# Interface Mutations in a Two-Helix Minibinder Against an ABC Transporter ATPase

The target is an ABC transporter ATPase from a Rhodothermales bacterium; the chain shown may be one domain of it. Proteins of this family use ATP to power transport across membranes.

Target sequence: MIDLPRIAALPREARLWLYVSSRALTPDESGRLNEMMDAFVSDWSSHGRPVLGATDFAEGRILGIGALVPAADISGCGIDKSVHRLEELGREMGIEWLAGLSIAFRDTSGAIQVVSRPAFRKLIASGEVDASTPILDLSLMTVAELQDRGIERALGASWHARVFRIPAGLSA

The starting binder is a minibinder of 72 residues.

Starting binder sequence: SEELRRLIRRLEEIKQRYKRLYAEVAAMPAGSAEGRRAKRAALNELMEIAREYRIELFAALDQYDIEEERRQ

Computed backbone of the complex, before any changes:
């Protein structure tokens, strides 16, 4: 199970953004990333107001950013700063931060893999991936969703199952 | 294809829902605690519509990939 404890401690209405790194980071790289994200969070503001935020980096792969965004600051100015910071860090560390439409799942060794849609369809067709395969739901948007459901679930219980037409909750 | 046209039409419908709600939320006052709570709830609804759009876009892109493979 992916654990994002600092983000899960935020208020339930806080927003959540999830990213997967294009490759696994080493422990040293993970430590450096955590230091840089801690510094970012400590200085985080939107329209001159502090943002109550937290980050977690799990299994050398999954970055969570959580923030209680003031309603008056819906424009996303503070959000733009977090995206810009991630792009800068990615360039420095030789990684790409992947979100939204990316497919992240656990292979048979338990390692998190990120693949394209065509590659994922081939894995389904070969039987290497099925309804029981653990997949990450990067579409979560609130701390409440994280607290209630986590980000990891069986593929058959995910929104991906509908798109890829995988039978829900049953052996293939 | 008919399936791609249907998916693109659905994407446009979701986008229009987002734009309408965005305008309403932008106009909501946030001076009182009650107003801030109401605005935050509406912002969460916008986020849910945005998620719906991303998932439908994912489905449309997958359908496009399938059709491109059939042409080869």

Every structure and every effect on binding described here is computed by a structure prediction model, not measured at the bench.

The binder's second helix supplies most of the modelled interface. At one end, binder Arg40 and Leu43 meet target Glu13, Val69, Ala71 and Ile74. In the middle, binder Arg51 reaches the target loop around Ser139 and Met141, and also Glu145. Next to it, binder Ile55 and Phe58 cover a greasy patch that includes target Leu101, Trp159, Val163 and Phe164. At the far end, binder Asp62, Asp65 and Glu69 face target Arg117 and Arg121. The first helix adds little at the outset.

Each mutant below is built on the template, meaning the best design so far, and is compared with it.

## The arginine pair and the first helix

The first mutant combines Val25 to Ile, on helix 1, with Asp65 to Glu, near the end of helix 2. In the template, Val25 makes no steady contact with the target, while Asp65 forms a salt bridge with target Arg117. If the two mutations are tested together, they should come out ahead of the template, and the double mutant becomes the new template. Ile25 now rests against target Ile74, and Glu65 keeps the salt bridge with Arg117. The larger greasy side chain at position 25 may help, but the two effects are not separated.

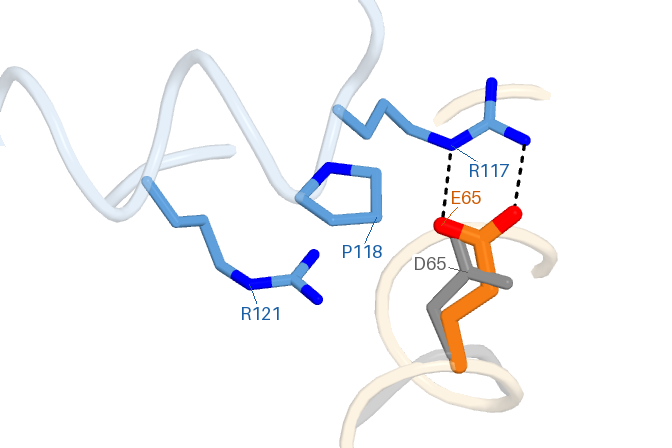
Asp65 to Glu, with the old side chain in gray, the new one in orange, and target Arg117, Pro118 and Arg121 in blue. These views use one predicted model apiece and draw its polar contacts as dashes; only those that persist from model to model count as bonds in the text.

The next mutant carries Asp62 to Asn, one helical turn before Glu65. Asp62 lies against target Arg117 and Val163 and forms a salt bridge with target Arg121. If this mutation is introduced into the binder, binding to the target is predicted to improve, and Asn62 is carried forward. Asn62 hydrogen-bonds to Arg121 and touches Phe164 as well as Arg117 and Val163. A likely reason is that a neutral amide sits more comfortably than a full charge beside greasy residues, yet can still engage the arginine.

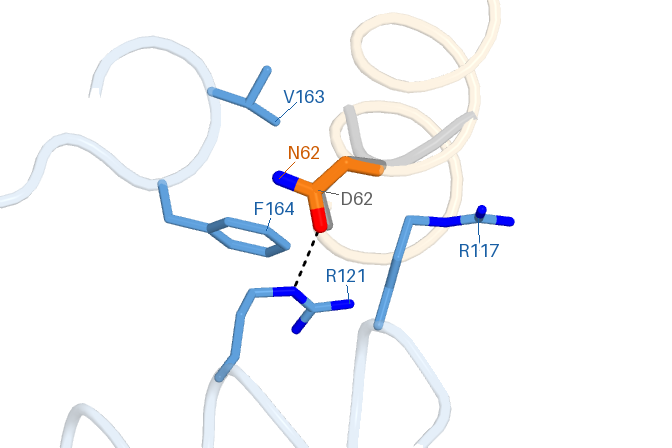
Asp62 to Asn, shown with target Arg117, Arg121, Val163 and Phe164.

Ala27 to Gly changes a helix 1 residue that has no steady contact with the target. When this mutation is introduced, the modelled complex with the target is no different, and the template stays as it is. Gly27 makes no steady contact either. Removing one small methyl group away from the interface probably leaves little for the target to notice.

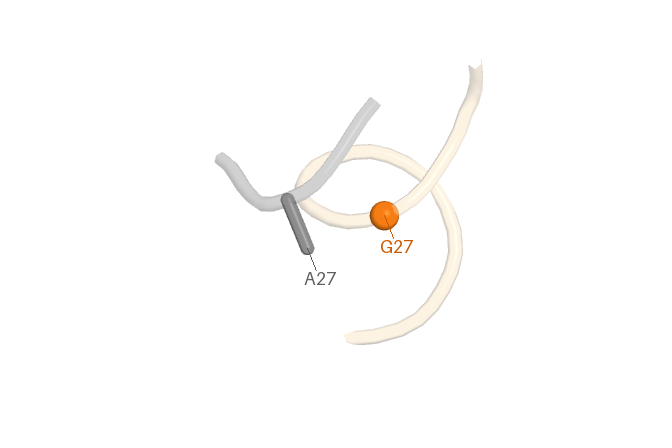
Ala27 to Gly, with no target residue close enough to be drawn.

## The Ser139 loop and the aromatic patch

Arg51 to His alters the middle of helix 2. Arg51 hydrogen-bonds to the backbone of target Ser139, lies against Ser139 and Met141, and forms a salt bridge with target Glu145. If this mutation is tested, it should come out far behind the template, which is retained. His51 still touches Ser139 and Met141, but the hydrogen bond and the salt bridge are gone. Histidine is shorter than arginine and mostly uncharged at neutral pH, which may explain the loss.

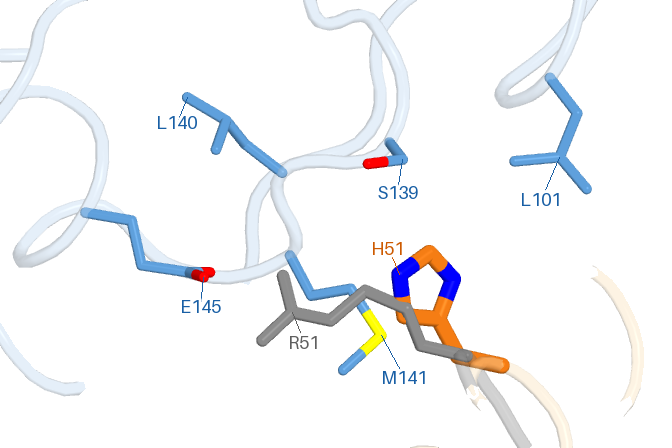
Arg51 to His, shown with target Leu101, Ser139, Leu140, Met141 and Glu145.

Phe58 to Met and Asn62 to Gly come together in the next mutant. Phe58 is buried among target Leu101, Ile103, Arg117, Trp159, Val163 and Phe164; Asn62 touches Arg117, Val163 and Phe164 and hydrogen-bonds to Arg121. If both mutations are introduced into the binder, binding to the target is predicted to weaken greatly, and the template does not change. Met58 keeps only Leu101, Trp159 and Val163, while Gly62 just grazes the two arginines. Glycine has no side chain to replace the lost amide, but the pair does not show how much of the damage belongs to each position.

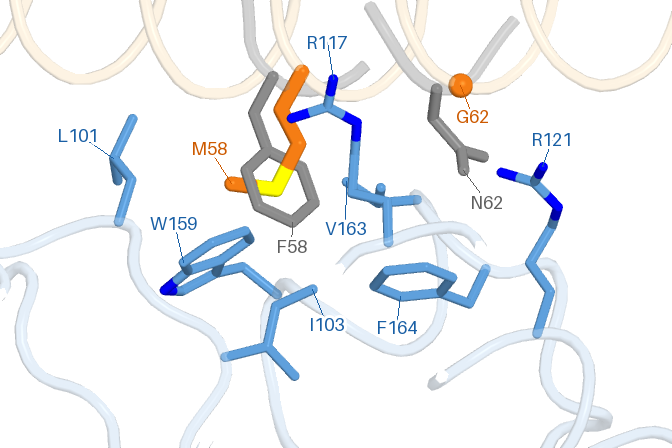
Phe58 to Met and Asn62 to Gly, shown with target Leu101, Ile103, Arg117, Arg121, Trp159, Val163 and Phe164.

Glu3 to Gln lies near the start of helix 1, where Glu3 makes only marginal contact with target Arg165. When this mutation is introduced, the predicted complex with the target is no different, and the template stands. Gln3 has the same marginal contact. The charge at this position appears to be too loosely engaged to matter much.

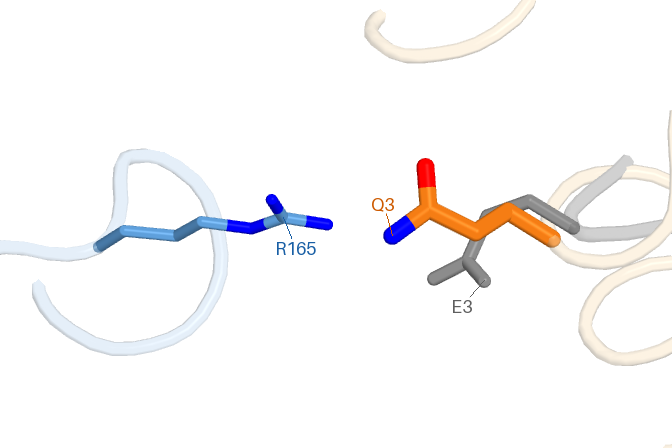
Glu3 to Gln, shown with target Arg165.

Ile55 to Asn changes a helix 2 residue that rests on target Leu101 and Trp159. If this mutation is tested, it should come out behind the template, which remains in place. Asn55 still touches Trp159 but no longer reaches Leu101. A polar amide is probably a poor substitute for a greasy side chain against these two residues.

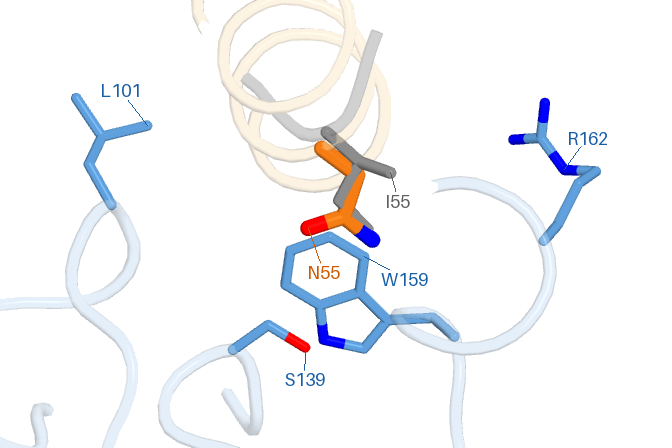
Ile55 to Asn, shown with target Leu101, Ser139, Trp159 and Arg162.

## The acidic end of helix 2 and the Ile74 contact

Glu65 to Gln and Glu69 to Asn are introduced together. Glu65 forms salt bridges with target Arg117 and Arg121 and touches Pro118; Glu69 forms a salt bridge with Arg121. If both mutations are introduced into the binder, binding to the target is predicted to weaken greatly, so neither is kept. Gln65 holds on to Pro118 and hydrogen-bonds to Arg121, while Asn69 makes only slight contact with Arg121. The likely cost is the loss of two negative charges facing two positive ones, though the mutant does not divide it between them.

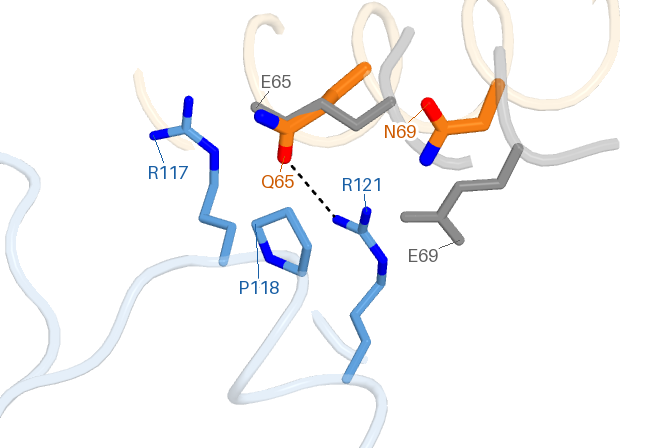
Glu65 to Gln and Glu69 to Asn, shown with target Arg117, Pro118 and Arg121.

The next mutant pairs Leu43 to Ser with Asn62 to Asp. Leu43 sits on target Ile74, and Asn62 makes the contacts with Arg117, Arg121, Val163 and Phe164 already described. When the two mutations are introduced, the modelled complex with the target is weaker, and the template is unchanged. Ser43 has no steady contact. Asp62 regains a salt bridge with Arg121 but touches neither Val163 nor Phe164. Both changes put a more polar group where greasy contact was available, and either could contribute.

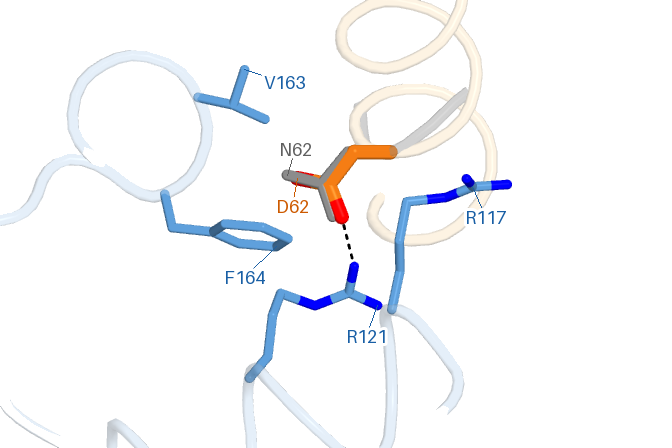
Asn62 to Asp, shown with target Arg117, Arg121, Val163 and Phe164.

Glu48 to Asn and Glu65 to Ala form another pair. Glu48 only brushes target Met141, whereas Glu65 holds Arg117 and Arg121 and touches Pro118. If the two mutations are tested together, they should come out far behind the template, which is kept. The model does not place this mutant reliably on the target, so its new contacts cannot be read. Alanine at position 65 has no charge to offer the arginines, a plausible cause, but Glu48 to Asn is not ruled out as a contributor.

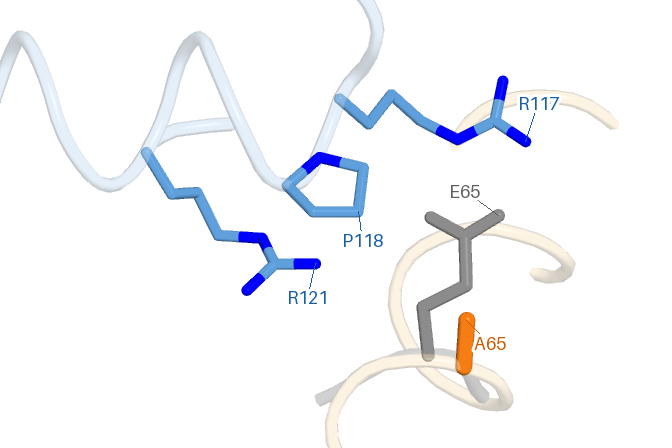
Glu65 to Ala, laid onto the pose of the earlier design, with target Arg117, Pro118 and Arg121.

Leu43 to Ile returns to the residue resting on target Ile74. If this mutation is introduced into the binder, predicted binding to the target will stay about the same, and Leu43 remains in the template. Ile43 also rests on Ile74. The two side chains are equally greasy and similar in size, which fits the result.

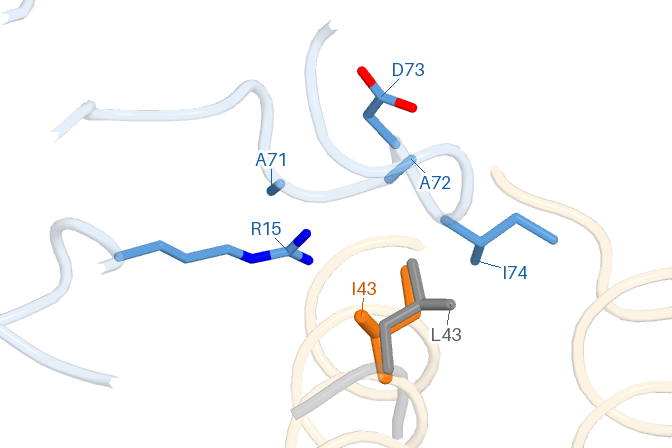
Leu43 to Ile, shown with target Arg15, Ala71, Ala72, Asp73 and Ile74.

## The centre of helix 2

Arg54 to Leu and Phe58 to Asn are combined in the next mutant. Arg54 touches target Leu101, and Phe58 fills the patch formed by Leu101, Ile103, Arg117, Trp159, Val163 and Phe164. When both mutations are introduced, the predicted complex with the target is tighter, and the double mutant becomes the template. Leu54 now packs against Gly100, Leu101, Ser139 and Met141. Asn58 hydrogen-bonds to Arg117 and to the backbone of Gly100, and still touches Trp159. Leucine suits the greasy neighbours Leu101 and Met141, which may offset the loss of the phenylalanine; the separate effects remain unknown. Arg51 also shifts, and now pairs with target Asp137 instead of Glu145.

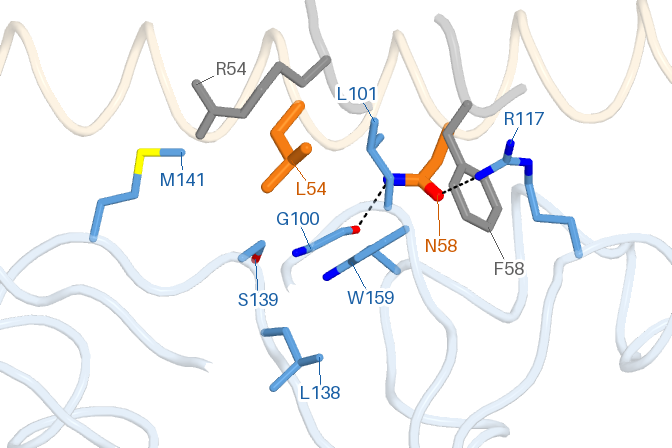
Arg54 to Leu and Phe58 to Asn, shown with target Gly100, Leu101, Arg117, Leu138, Ser139, Met141 and Trp159.

Ile55 to Asn is now made in this altered setting, where Ile55 touches target Ser139 and Trp159. If this mutation is tested, it should come out behind the template, which is retained. Asn55 keeps Trp159 but loses Ser139. As before, a polar side chain seems less suited than a greasy one to the face of the tryptophan.

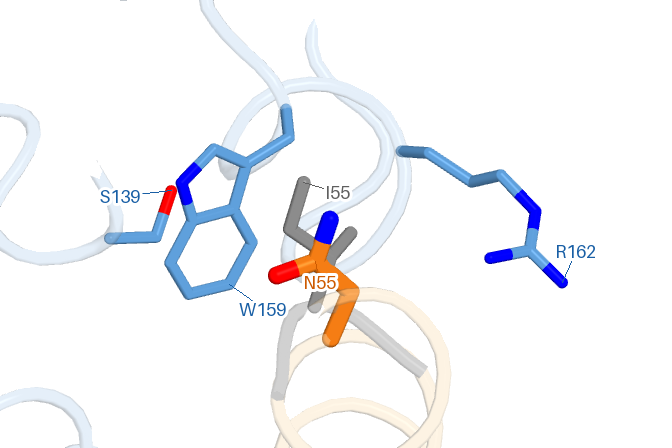
Ile55 to Asn in the newer template, shown with target Ser139, Trp159 and Arg162.

## Charge placement along helix 2

Glu56 to Leu and Leu61 to Glu are made together. Glu56 forms a salt bridge with target Arg162, and Leu61 lies on target Leu101 and Arg117. If both mutations are introduced into the binder, binding to the target is predicted to weaken greatly, and the template keeps its original pair. Leu56 has no steady contact. Glu61 gains a salt bridge with Arg117 but no longer touches Leu101. The new charge pair evidently does not compensate for what is lost, perhaps because one position gives up its charge and the other its greasy surface.

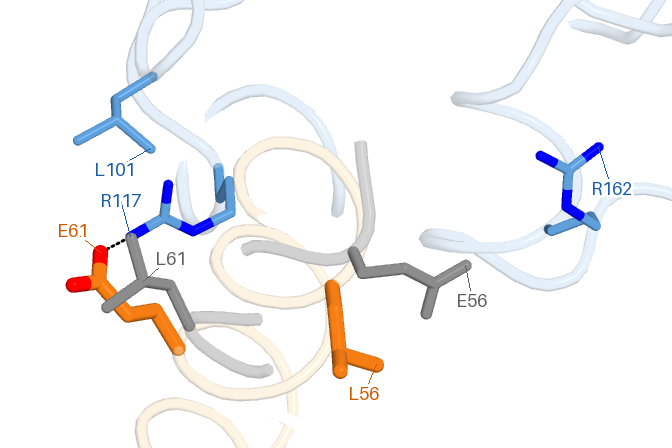
Glu56 to Leu and Leu61 to Glu, shown with target Leu101, Arg117 and Arg162.

Arg51 to Glu is joined by Glu65 to Gln. Arg51 now forms a salt bridge with target Asp137, hydrogen-bonds to Ser139, and touches Leu140 and Met141, even with target Arg149 nearby; Glu65 pairs with Arg117 and touches Pro118. When the two mutations are introduced, the modelled complex with the target is much weaker, and the template stands. No reliable placement emerges, so the new contacts stay unknown. Glu51 would put a negative charge near Asp137, a likely source of repulsion, but the change at position 65 may also contribute.

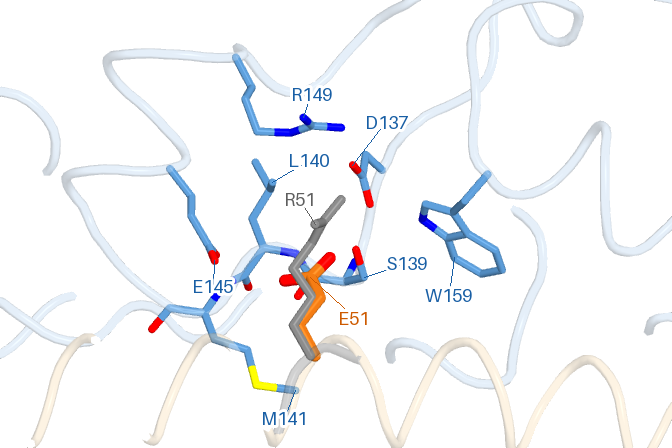
Arg51 to Glu, laid onto the pose of the earlier design, with target Asp137, Ser139, Leu140, Met141, Glu145, Arg149 and Trp159.

Arg51 to Val changes the same arginine alone. If this mutation is tested, it should come out far behind the template, which does not change. Val51 touches only Met141; the salt bridge with Asp137 and the hydrogen bond to Ser139 disappear. A short greasy side chain can do neither job, which probably accounts for the result.

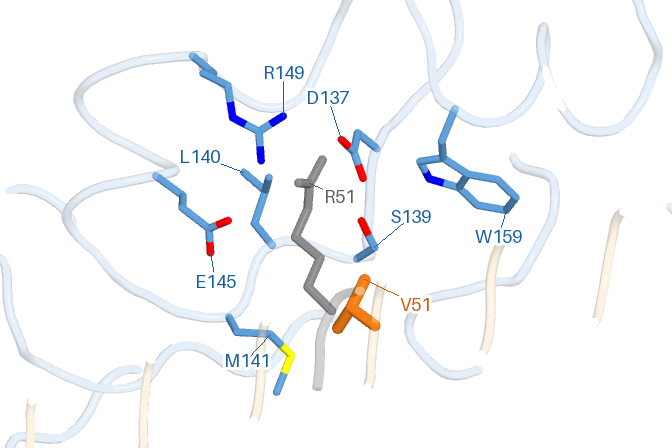
Arg51 to Val, shown with target Asp137, Ser139, Leu140, Met141, Glu145, Arg149 and Trp159.

Glu56 to Arg and Glu65 to Asp make up the next mutant. Glu56 pairs with target Arg162, and Glu65 with target Arg117 while touching Pro118. If both mutations are introduced into the binder, binding to the target is predicted to weaken, and the template is kept. Arg56 has no steady contact, whereas Asp65 retains both of Glu65's partners. The contacts therefore point towards position 56, where a positive charge replaces the partner of Arg162, although the shorter acid at position 65 is not cleared.

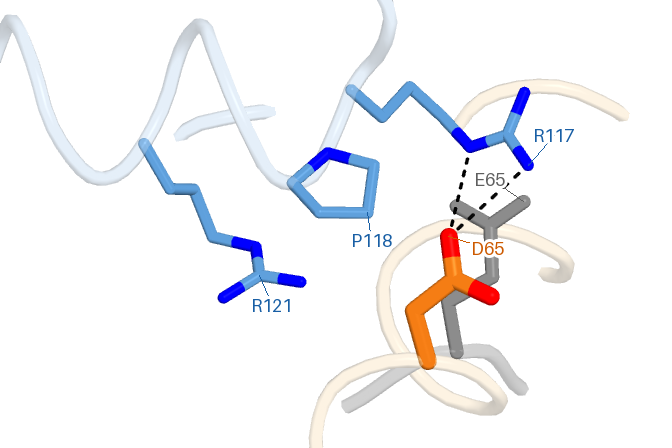
Glu65 to Asp, shown with target Arg117, Pro118 and Arg121.

## The best design and what the target favors

The best design is the template that carries Ile25, Leu54, Asn58, Asn62 and Glu65. It is predicted to bind far better than the starting binder, and the model places it with confidence.

Final binder sequence: SEELRRLIRRLEEIKQRYKRLYAEIAAMPAGSAEGRRAKRAALNELMEIAREYLIELNAALNQYEIEEERRQ

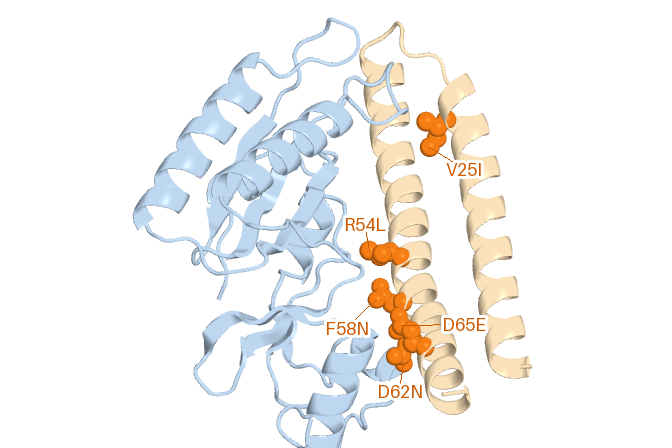
The whole final complex, with the target in pale blue, the binder in pale orange, and the side chains that differ from the start as orange spheres.

The predictions favor a binder whose second helix matches a target surface that alternates between greasy and charged. The clearest requirement is arginine at position 51. It serves the target loop around Ser139 and a nearby acid, either Asp137 or Glu145, and histidine or valine alone costs a great deal. Position 55 favors a greasy side chain against Trp159, since asparagine weakens predicted binding in two different templates.

Position 62 favors a neutral amide that meets both Arg121 and the greasy Val163 and Phe164. The gain over aspartate is seen in a single mutation, and the paired reversal agrees with it. Position 43 accepts leucine or isoleucine equally well against Ile74; serine looks unfavorable, but was only tried alongside another change.

Near Arg117 and Arg121, the predictions favor keeping acids at positions 65 and 69, and near Arg162 an acid at position 56. Every mutant that removes one of these charges loses ground, but always as part of a pair, so the share owed to each is uncertain. The same caution applies to greasy Leu61 beside Leu101, and to Leu54 with Asn58, which are favorable as a combination only. Positions 3 and 27 hardly affect the prediction in the changes tried.

What to avoid, then, is losing the charge of Arg51, setting a polar side chain at position 55, and stripping negative charge from the side that faces the target's arginines. A new salt bridge is not automatically a gain: Asp62 and Glu61 each form one, yet both appear in mutants predicted to bind less well.